User: The target is the putative HTH-type transcriptional regulator ArcR from Halobacteria.

Target sequence: MTTDRTRDGVKTTERSFELVEHIQRRDGATLAELVSEFGLAKSTVYKHLSTLESHGYLEKEGEQYHVGLKFHHHGEYARLRKRGYRLAGRTVRDLAERTDEEADFVVENDGRTITVYESYHPKNSYREDLFATTSDLSHSGTYYHMHCTAAGKALLAELPDDRVEVVIERWGLPAHTENTITDRTALEDDLSLTRERGYAVAEEEYVDGLCAVGVAVSNPDGSPLGALGMSVPTYRRESEGLETEAAAVVIEAARDLETAIEADGGTGPRS

Starting nanobody, numbered sequentially: DVQLVESGGGLVQPGGSLRLSCAASESISSFKSMAWYRQGPGEQRELVAVIFDNNQAVYADSVKGRFTISRDNAKNMVYLLMSNLRPEDTAVYYCNRLKRLPWGQGTQVTVSS

In silico complex, binder last:
């Protein structure tokens, strides 16, 4: 972290992003509500909203502003622009089809993971059953704390200790369940085990009833590209062999993906 | 296409050792993984161990510390060294490429109580 978030930035740009994020959290907001909540002059808030609307980043429906589809345009470009991301999308689909479980590919961004691809078997509706208390039925484009998901922990295990410290200082270790690791020493122990065995495990650490395995995917230069994850509801994990088989399949998929990325580069050694 | 032939099973006393072998009809050097499975009487086939092309291995908890998987790419062979065998290890043992290949006949391991 070389730039302090409380230091210099372009204040008008920061304000626009804060307004967009707030509008999304509220599922829409009026000009009056935003003026009240931000403590800014009405003309100032209105100028931000009208500028964002004129470029397609907000949409006005009656009195309410909503997040506009211009963000979708940029989001689709962002997740398709890297060949490694595109190849990861195929890998996620293949994993889900092969295992009949939910698979995803996540990328680290600003000390959290963002889900780039997800796939699951259509008959597995456990997302709605297990996530009935959440407002998010889709994981694509969703941010997660890194300490409480298997894929996030797999990425943390690949980071230098000083980068892990920055993540913890930035986002904390908030509890999501009774099983969430909220202690720094306990997290380091879990990351050490993750490094030793080559995969991360989350045992109901993000949401009750969900277990997961995660494996980091590396660029040819050894830096992390992202991580593959596979989730299994606890009620289907009764077999003692399921975690081991899940780990084996995800590790193989991660290594296949790494090989495909390197091969397309055309100049790296193969081994 | 690729055929796998398991061997090395037999009858052994509790606490004994066996070494299972898996011969592949083609080169295994390009395979990212090779695995051993087992199926006990009336049970589902379960993953016992997997070895990857970098020689990293993953084991089921029930066999960790007792079994060792290895591969010899030059001989197109995969091995499972089983130590400190228990009656619950009694099963037909199969090798595979994480279920990507047809199953062979397997090799019977019987640990007498």
């Amino acid at each position: 972290m070389t730039t302090d978030r409380t230091r210099d930035g372009v204040k008008t740009t920061e304000r626009s992003f804060e307004l967009v994020e707030h509008i999304q959290r509220r599922d829409g907001a009026t000009l009056a509500e935003l003026v009240s909540e931000f403590g800014l002059a009405k003309s100032t808030v209105y100028k931000h909203l009208s500028t964002l609307e004129s470029h397609g980043y907000l949409e006005k429906e009656g009195e309410q502003y909503h997040v506009g589809l211009k963000f979708h345009h940029h989001g689709e470009y962002a997740r398709l622009r890297k060949r490694g991301y595109r190849l990861a999308g195929r890998t996620v689909r293949d994993l889900a089809e092969r295992t009949d479980e939910e698979a995803d590919f996540v990328v680290e961004n600003d000390g959290r993971t963002i889900t780039v691809y997800e796939s699951y078997h259509p008959k597995n509706s456990y997302r709605e059953d297990l996530f009935a208390t959440t407002s998010d039925l889709s994981h694509s484009g969703t941010y997660y704390h890194m300490h409480c998901t298997a894929a996030g922990k797999a990425l943390l295990a690949e980071l230098p200790d000083d980068r892990v410290e920055v993540v913890i200082e930035r986002w904390g270790l908030p509890a999501h369940t009774e099983n969430t690791i909220t202690d720094r020493t306990a997290l380091e122990d879990d990351l050490s085990l993750t490094r030793e065995r080559g995969y991360a495990v989350a045992e109901e650490e993000y949401v009750d009833g969900l277990c997961a395995v995660g494996v980091a995917v590396s660029n040819p230069d050894g830096s992390p590209l992202g991580a593959l994850g596979m989730s299994v509801p606890t009620y289907r994990r009764e077999s003692e062999g399921l975690e081991t088989e899940a780990a084996a399949v995800v590790i193989e998929a991660a290594r296949d993906l790494e090989t495909a990325i390197e091969a397309d580069g055309g100049t790296g050694p193969r081994s | 296409d690729v055929q796998l032939v398991e061997s090395g099973g037999g009858l052994v006393q509790p606490g004994g050792s066996l070494r299972l072998s898996c011969a592949a009809s083609e080169s295994i050097s390009s395979f990212k993984s090779m695995a051993w499975y087992r199926q006990g009487p009336g049970e589902q086939r379960e993953l016992v161990a997997v070895i990857f092309d970098n020689n990293q291995a993953v084991y089921a908890d029930s066999v960790k510390g007792r079994f060792t998987i290895s591969r010899d790419n030059a001989k197109n062979m995969v091995y499972l060294l089983m130590s400190n065998l228990r009656p619950e290890d009694t099963a037909v043992y199969y090798c595979n490429r994480l279920k990507r290949l047809p199953w062979g006949q397997g090799t019977q391991v019987t640990v007498s109580s």

Advisor: All structures and binding effects here are predicted by computation rather than measured.

User: What happens on swapping the binder's lysine 99 to isoleucine?

Advisor: Lys99, in CDR3, forms a salt bridge with target Glu245. Predicted affinity is much lower after the swap, and no reliable binding pose emerges. The starting interface may have too little other support to spare that charge pair.

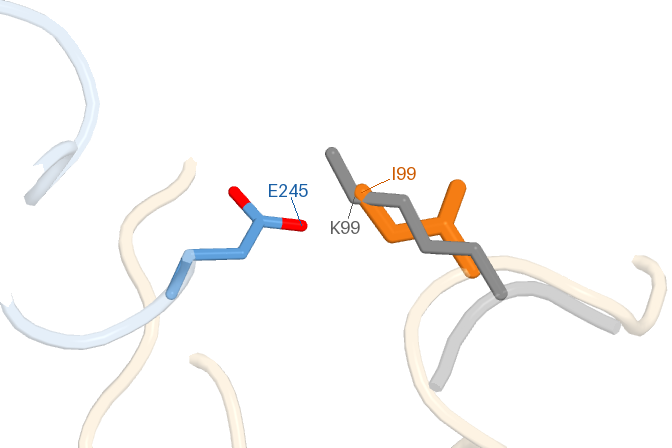
Lysine 99 to isoleucine beside target Glu245, with the old side chain gray, the new one orange and target residues blue. The close-ups each come from a single predicted structure, whose polar contacts are dashed; some don't hold up in repeat predictions, and the text doesn't count them.

User: What about asparagine 54 to glycine?

Advisor: Asn54, in CDR2, rests against target Arg255. The modelled interaction is essentially unchanged, so the starting design stays. Gly54 makes no lasting contact, and binder Lys32 loses its contact with target Thr259, suggesting that neither lost contact contributes much.

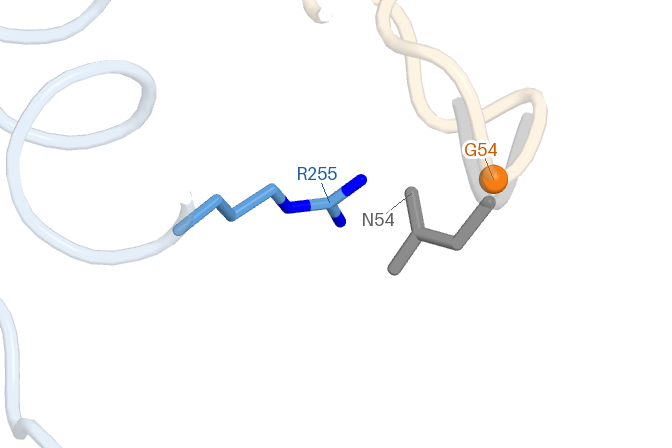
Asparagine 54 to glycine beside target Arg255.

User: And leucine 98 to phenylalanine with arginine 100 to lysine?

Advisor: In CDR3, Leu98 lies against target Ala248 and Glu252, and its backbone hydrogen-bonds to target Arg98. Binder Arg100 sits near that same arginine and forms salt bridges with target Glu252 and Asp256. The modelled interaction gets far weaker, with no dependable pose. A ring may fit poorly, or lysine may pair less well with the acids.

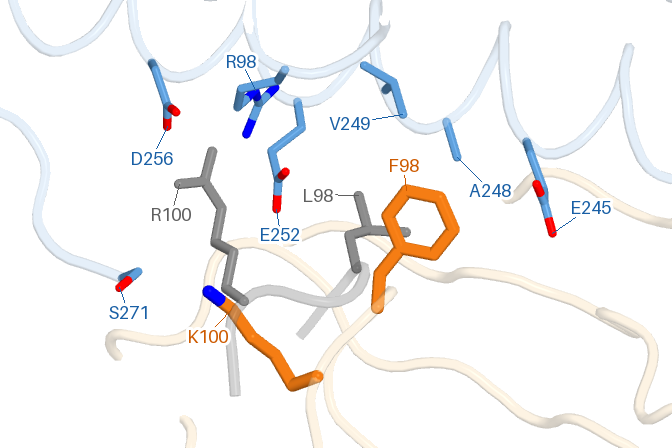
Leucine 98 to phenylalanine and arginine 100 to lysine near target Arg98, Ala248, Glu252 and Asp256.

User: How does lysine 32 to arginine fare?

Advisor: Lys32, in CDR1, touches target Arg255 and Thr259. Predicted affinity is higher, making this the best design so far. Arg32 lies along target Glu252, Arg255 and Asp256, forms a salt bridge with Asp256, and hydrogen-bonds to Thr259 and the backbone of Arg255. Its broad guanidinium group probably links partners on this helix that lysine's amine cannot reach together.

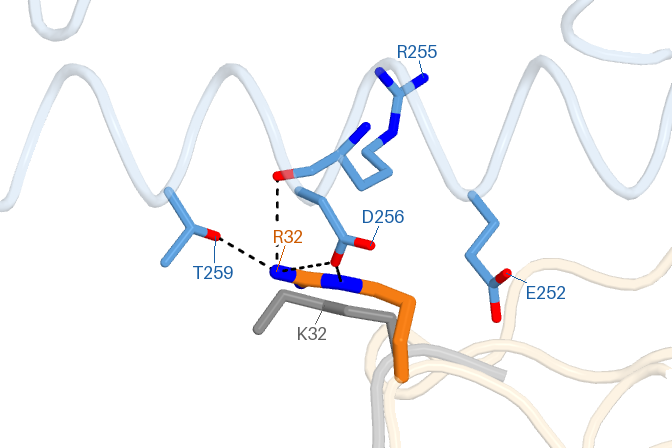
Lysine 32 to arginine beside target Glu252, Arg255, Asp256 and Thr259.

User: With Arg32 kept, what about leucine 98 to phenylalanine and arginine 100 to phenylalanine?

Advisor: Leu98 still meets target Arg98, Ala248 and Glu252, while binder Arg100 pairs with Glu252. This variant has much lower predicted affinity and cannot be placed reliably. Both variants carrying Phe98 fare badly, but each also changes position 100, so the cause stays uncertain.

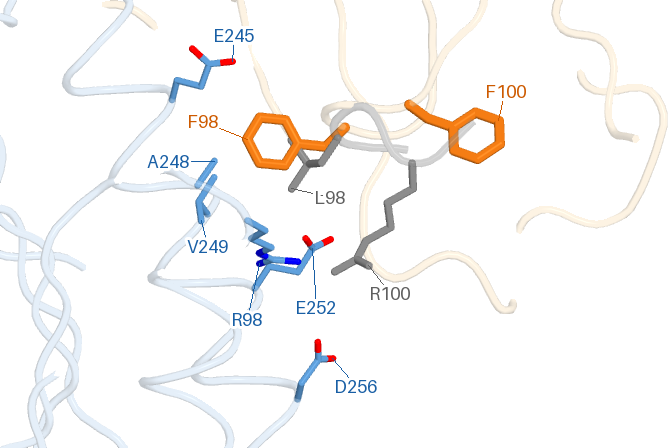
Leucine 98 and arginine 100, each to phenylalanine, near target Arg98, Ala248 and Glu252.

User: What comes of arginine 32 to aspartate with lysine 99 to asparagine?

Advisor: Arg32 holds its polar network around target Asp256, and binder Lys99 pairs with target Glu245. The modelled interaction becomes much weaker, leaving no trustworthy pose. Removing positive charges and adding a negative one probably suits this acidic surface poorly.

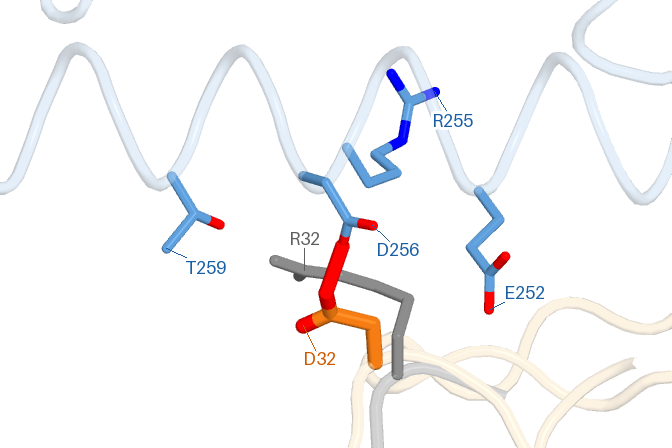
Arginine 32 to aspartate beside target Glu252, Arg255, Asp256 and Thr259.

User: And serine 33 to aspartate?

Advisor: Ser33, in CDR1, hydrogen-bonds to target Glu252. With this swap alone, predicted affinity is far lower and the binding geometry is uncertain. Aspartate likely replaces a hydrogen-bond donor with a charge that repels the glutamate.

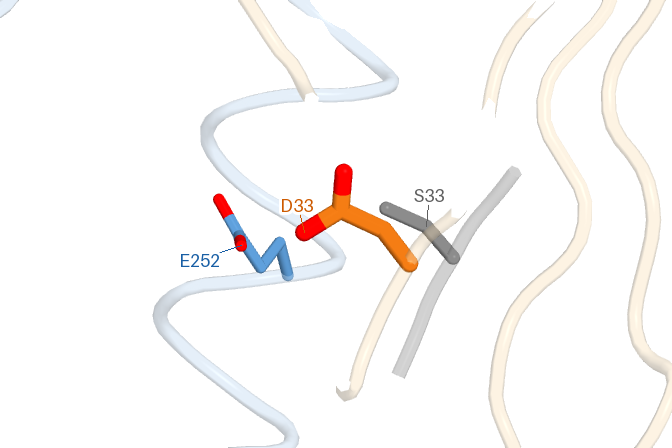
Serine 33 to aspartate beside target Glu252.

User: What about valine 58 to aspartate with leucine 98 to isoleucine?

Advisor: Val58, in CDR2, leans on target Tyr199, and binder Leu98 covers target Ala248 and Glu252. The pair makes the modelled interaction far weaker, and no convincing pose results. Burying a charge could be costly, as could isoleucine's branching close to the backbone.

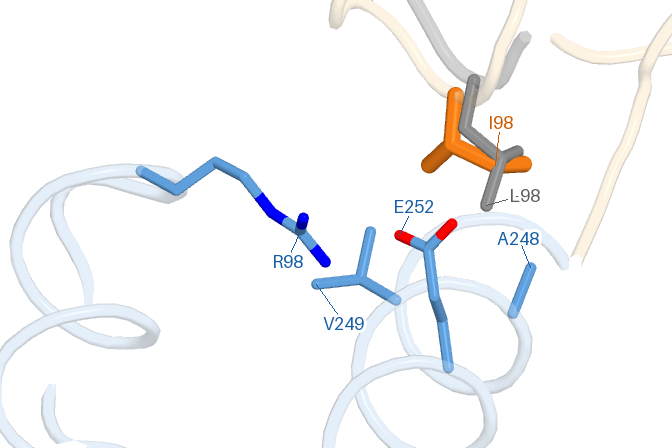
Leucine 98 to isoleucine near target Arg98, Ala248, Val249 and Glu252.

User: How about glutamine 56 to phenylalanine with leucine 98 to tryptophan?

Advisor: Gln56, in CDR2, only grazes target Arg197, Gly198 and Ile251, while binder Leu98 sits against the helix at target Ala248. Predicted affinity is much lower, and the new contacts are unclear. Tryptophan may be too bulky there, though Phe56 could also contribute.

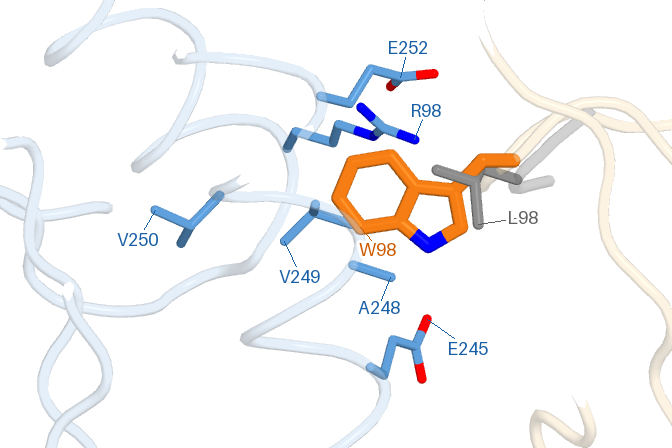
Leucine 98 to tryptophan, overlaid on the earlier design's pose, near target Arg98, Ala248, Val249 and Glu252.

User: What follows from arginine 32 to lysine with phenylalanine 52 to arginine?

Advisor: Arg32 bonds to target Arg255, Asp256 and Thr259. Phe52, in CDR2, covers target Ala248, Ile251 and Glu252. The modelled interaction gets much weaker, with no reliable placement. Since the starting design tolerates Lys32, the lost pose probably reflects putting a charge on a largely nonpolar patch at position 52.

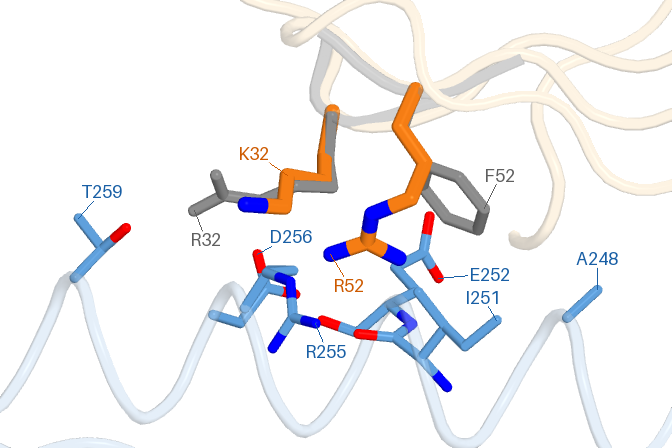
Arginine 32 to lysine and phenylalanine 52 to arginine, overlaid on the earlier design's pose, near target Ala248, Ile251 and Asp256.

User: And asparagine 54 to aspartate with glutamine 56 to methionine?

Advisor: Asn54 now only brushes target Arg255, and binder Gln56 skims target Arg197, Gly198 and Ile251. Together the swaps give higher predicted affinity, and both join the best design so far. Asp54 forms a salt bridge with target Arg255, Met56 makes only glancing contacts, and binder Val58 loosens from target Tyr199. The new charge pair is a plausible reason, but neither swap is tested alone.

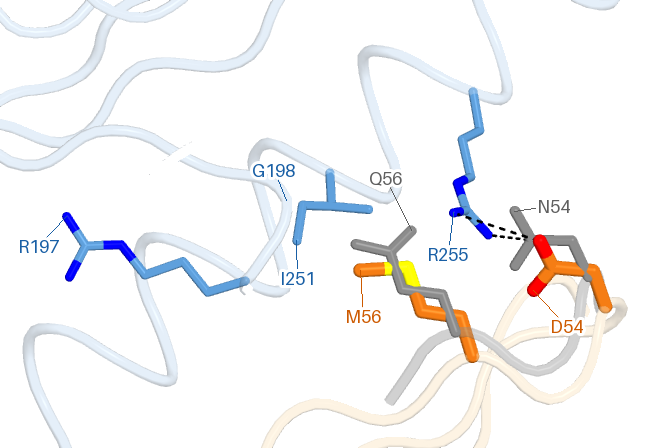
Asparagine 54 to aspartate and glutamine 56 to methionine near target Arg197, Gly198, Ile251 and Arg255.

User: What about valine 58 to leucine with lysine 99 to isoleucine?

Advisor: Val58 scarcely reaches target Tyr199, Thr244 and Ile251, and binder Lys99 still pairs with target Glu245. The modelled interaction gets stronger, so both swaps are kept. Leu58 nestles against target Tyr199, Ala247 and Ala248, while Ile99 hardly contacts Glu245. Ile99 alone is very damaging in the starting design, so leucine's longer nonpolar reach, the swaps already kept, or both may make the salt bridge dispensable.

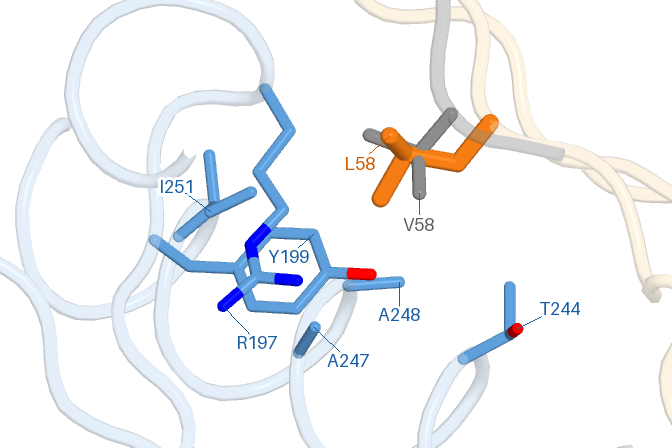
Valine 58 to leucine near target Tyr199, Thr244, Ala247 and Ala248.

User: How does arginine 32 to histidine with aspartate 54 to tyrosine fare?

Advisor: Binder Arg32 and Asp54 form salt bridges with target Asp256 and Arg255, respectively. Predicted affinity is far lower, without a credible pose. The mostly neutral rings presumably cannot replace those charge pairs.

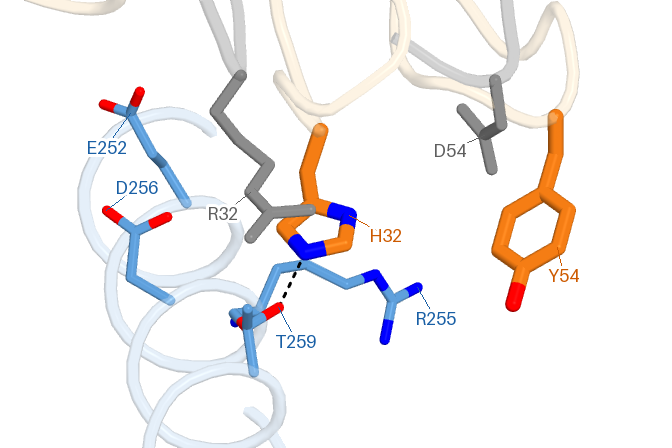
Arginine 32 to histidine and aspartate 54 to tyrosine near target Glu252, Arg255, Asp256 and Thr259.

User: And arginine 32 to methionine with aspartate 53 to tryptophan?

Advisor: Arg32 bonds to target Arg255, Asp256 and Thr259, while Asp53, in CDR2, lightly touches Arg255. Here the modelled interaction is much weaker. Met32 lies against target Glu252, Arg255, Asp256 and Pro269, and binder Trp53 also meets Pro269. This packing apparently cannot make up for arginine's polar bonds, though tryptophan may carry its own cost.

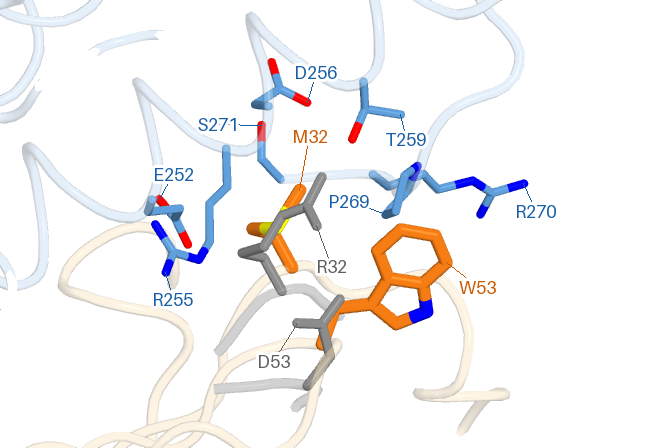
Arginine 32 to methionine and aspartate 53 to tryptophan near target Glu252, Arg255, Asp256 and Pro269.

User: Which design is best overall?

Advisor: It combines lysine 32 to arginine, asparagine 54 to aspartate, glutamine 56 to methionine, valine 58 to leucine and lysine 99 to isoleucine. Its predicted affinity is much higher than the starting design's, and its interface is modelled with confidence.

Final sequence: DVQLVESGGGLVQPGGSLRLSCAASESISSFRSMAWYRQGPGEQRELVAVIFDDNMALYADSVKGRFTISRDNAKNMVYLLMSNLRPEDTAVYYCNRLIRLPWGQGTQVTVSS

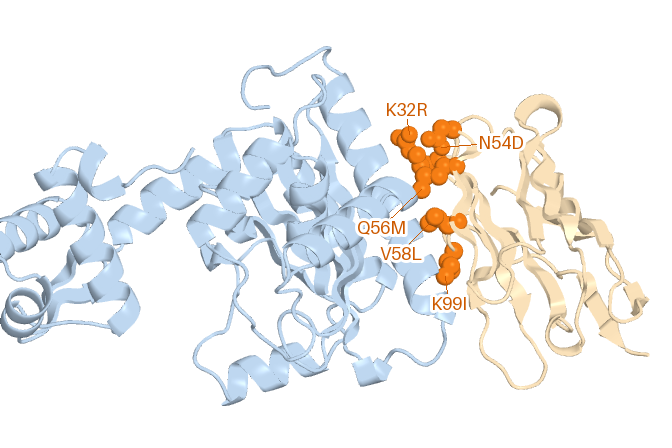
The final complex, with the target pale blue, the binder pale orange and side chains that differ from the start as orange spheres.

User: What does this target want from a binder?

Advisor: The predictions favor nonpolar packing around target Ala248, flanked by matched polar groups. Binder Val50, Phe52, Leu58 and Leu98 cover that patch, with framework Leu47 and Tyr37 meeting target Glu245 nearby. For the polar contacts, they favor arginine at 32 for target Asp256 and Thr259, and a small hydrogen-bond donor at 33 for target Glu252. Binder Arg100 pairs with that glutamate too, and binder Asp54 with target Arg255, though their evidence comes from combined swaps.

The predictions argue against acids at 32, 33 or 58, a charge at 52, and losing Arg32's polar bonds. Every variant replacing Leu98 fares badly, although always alongside another swap. Lys99 appears expendable only once the interface has more support elsewhere.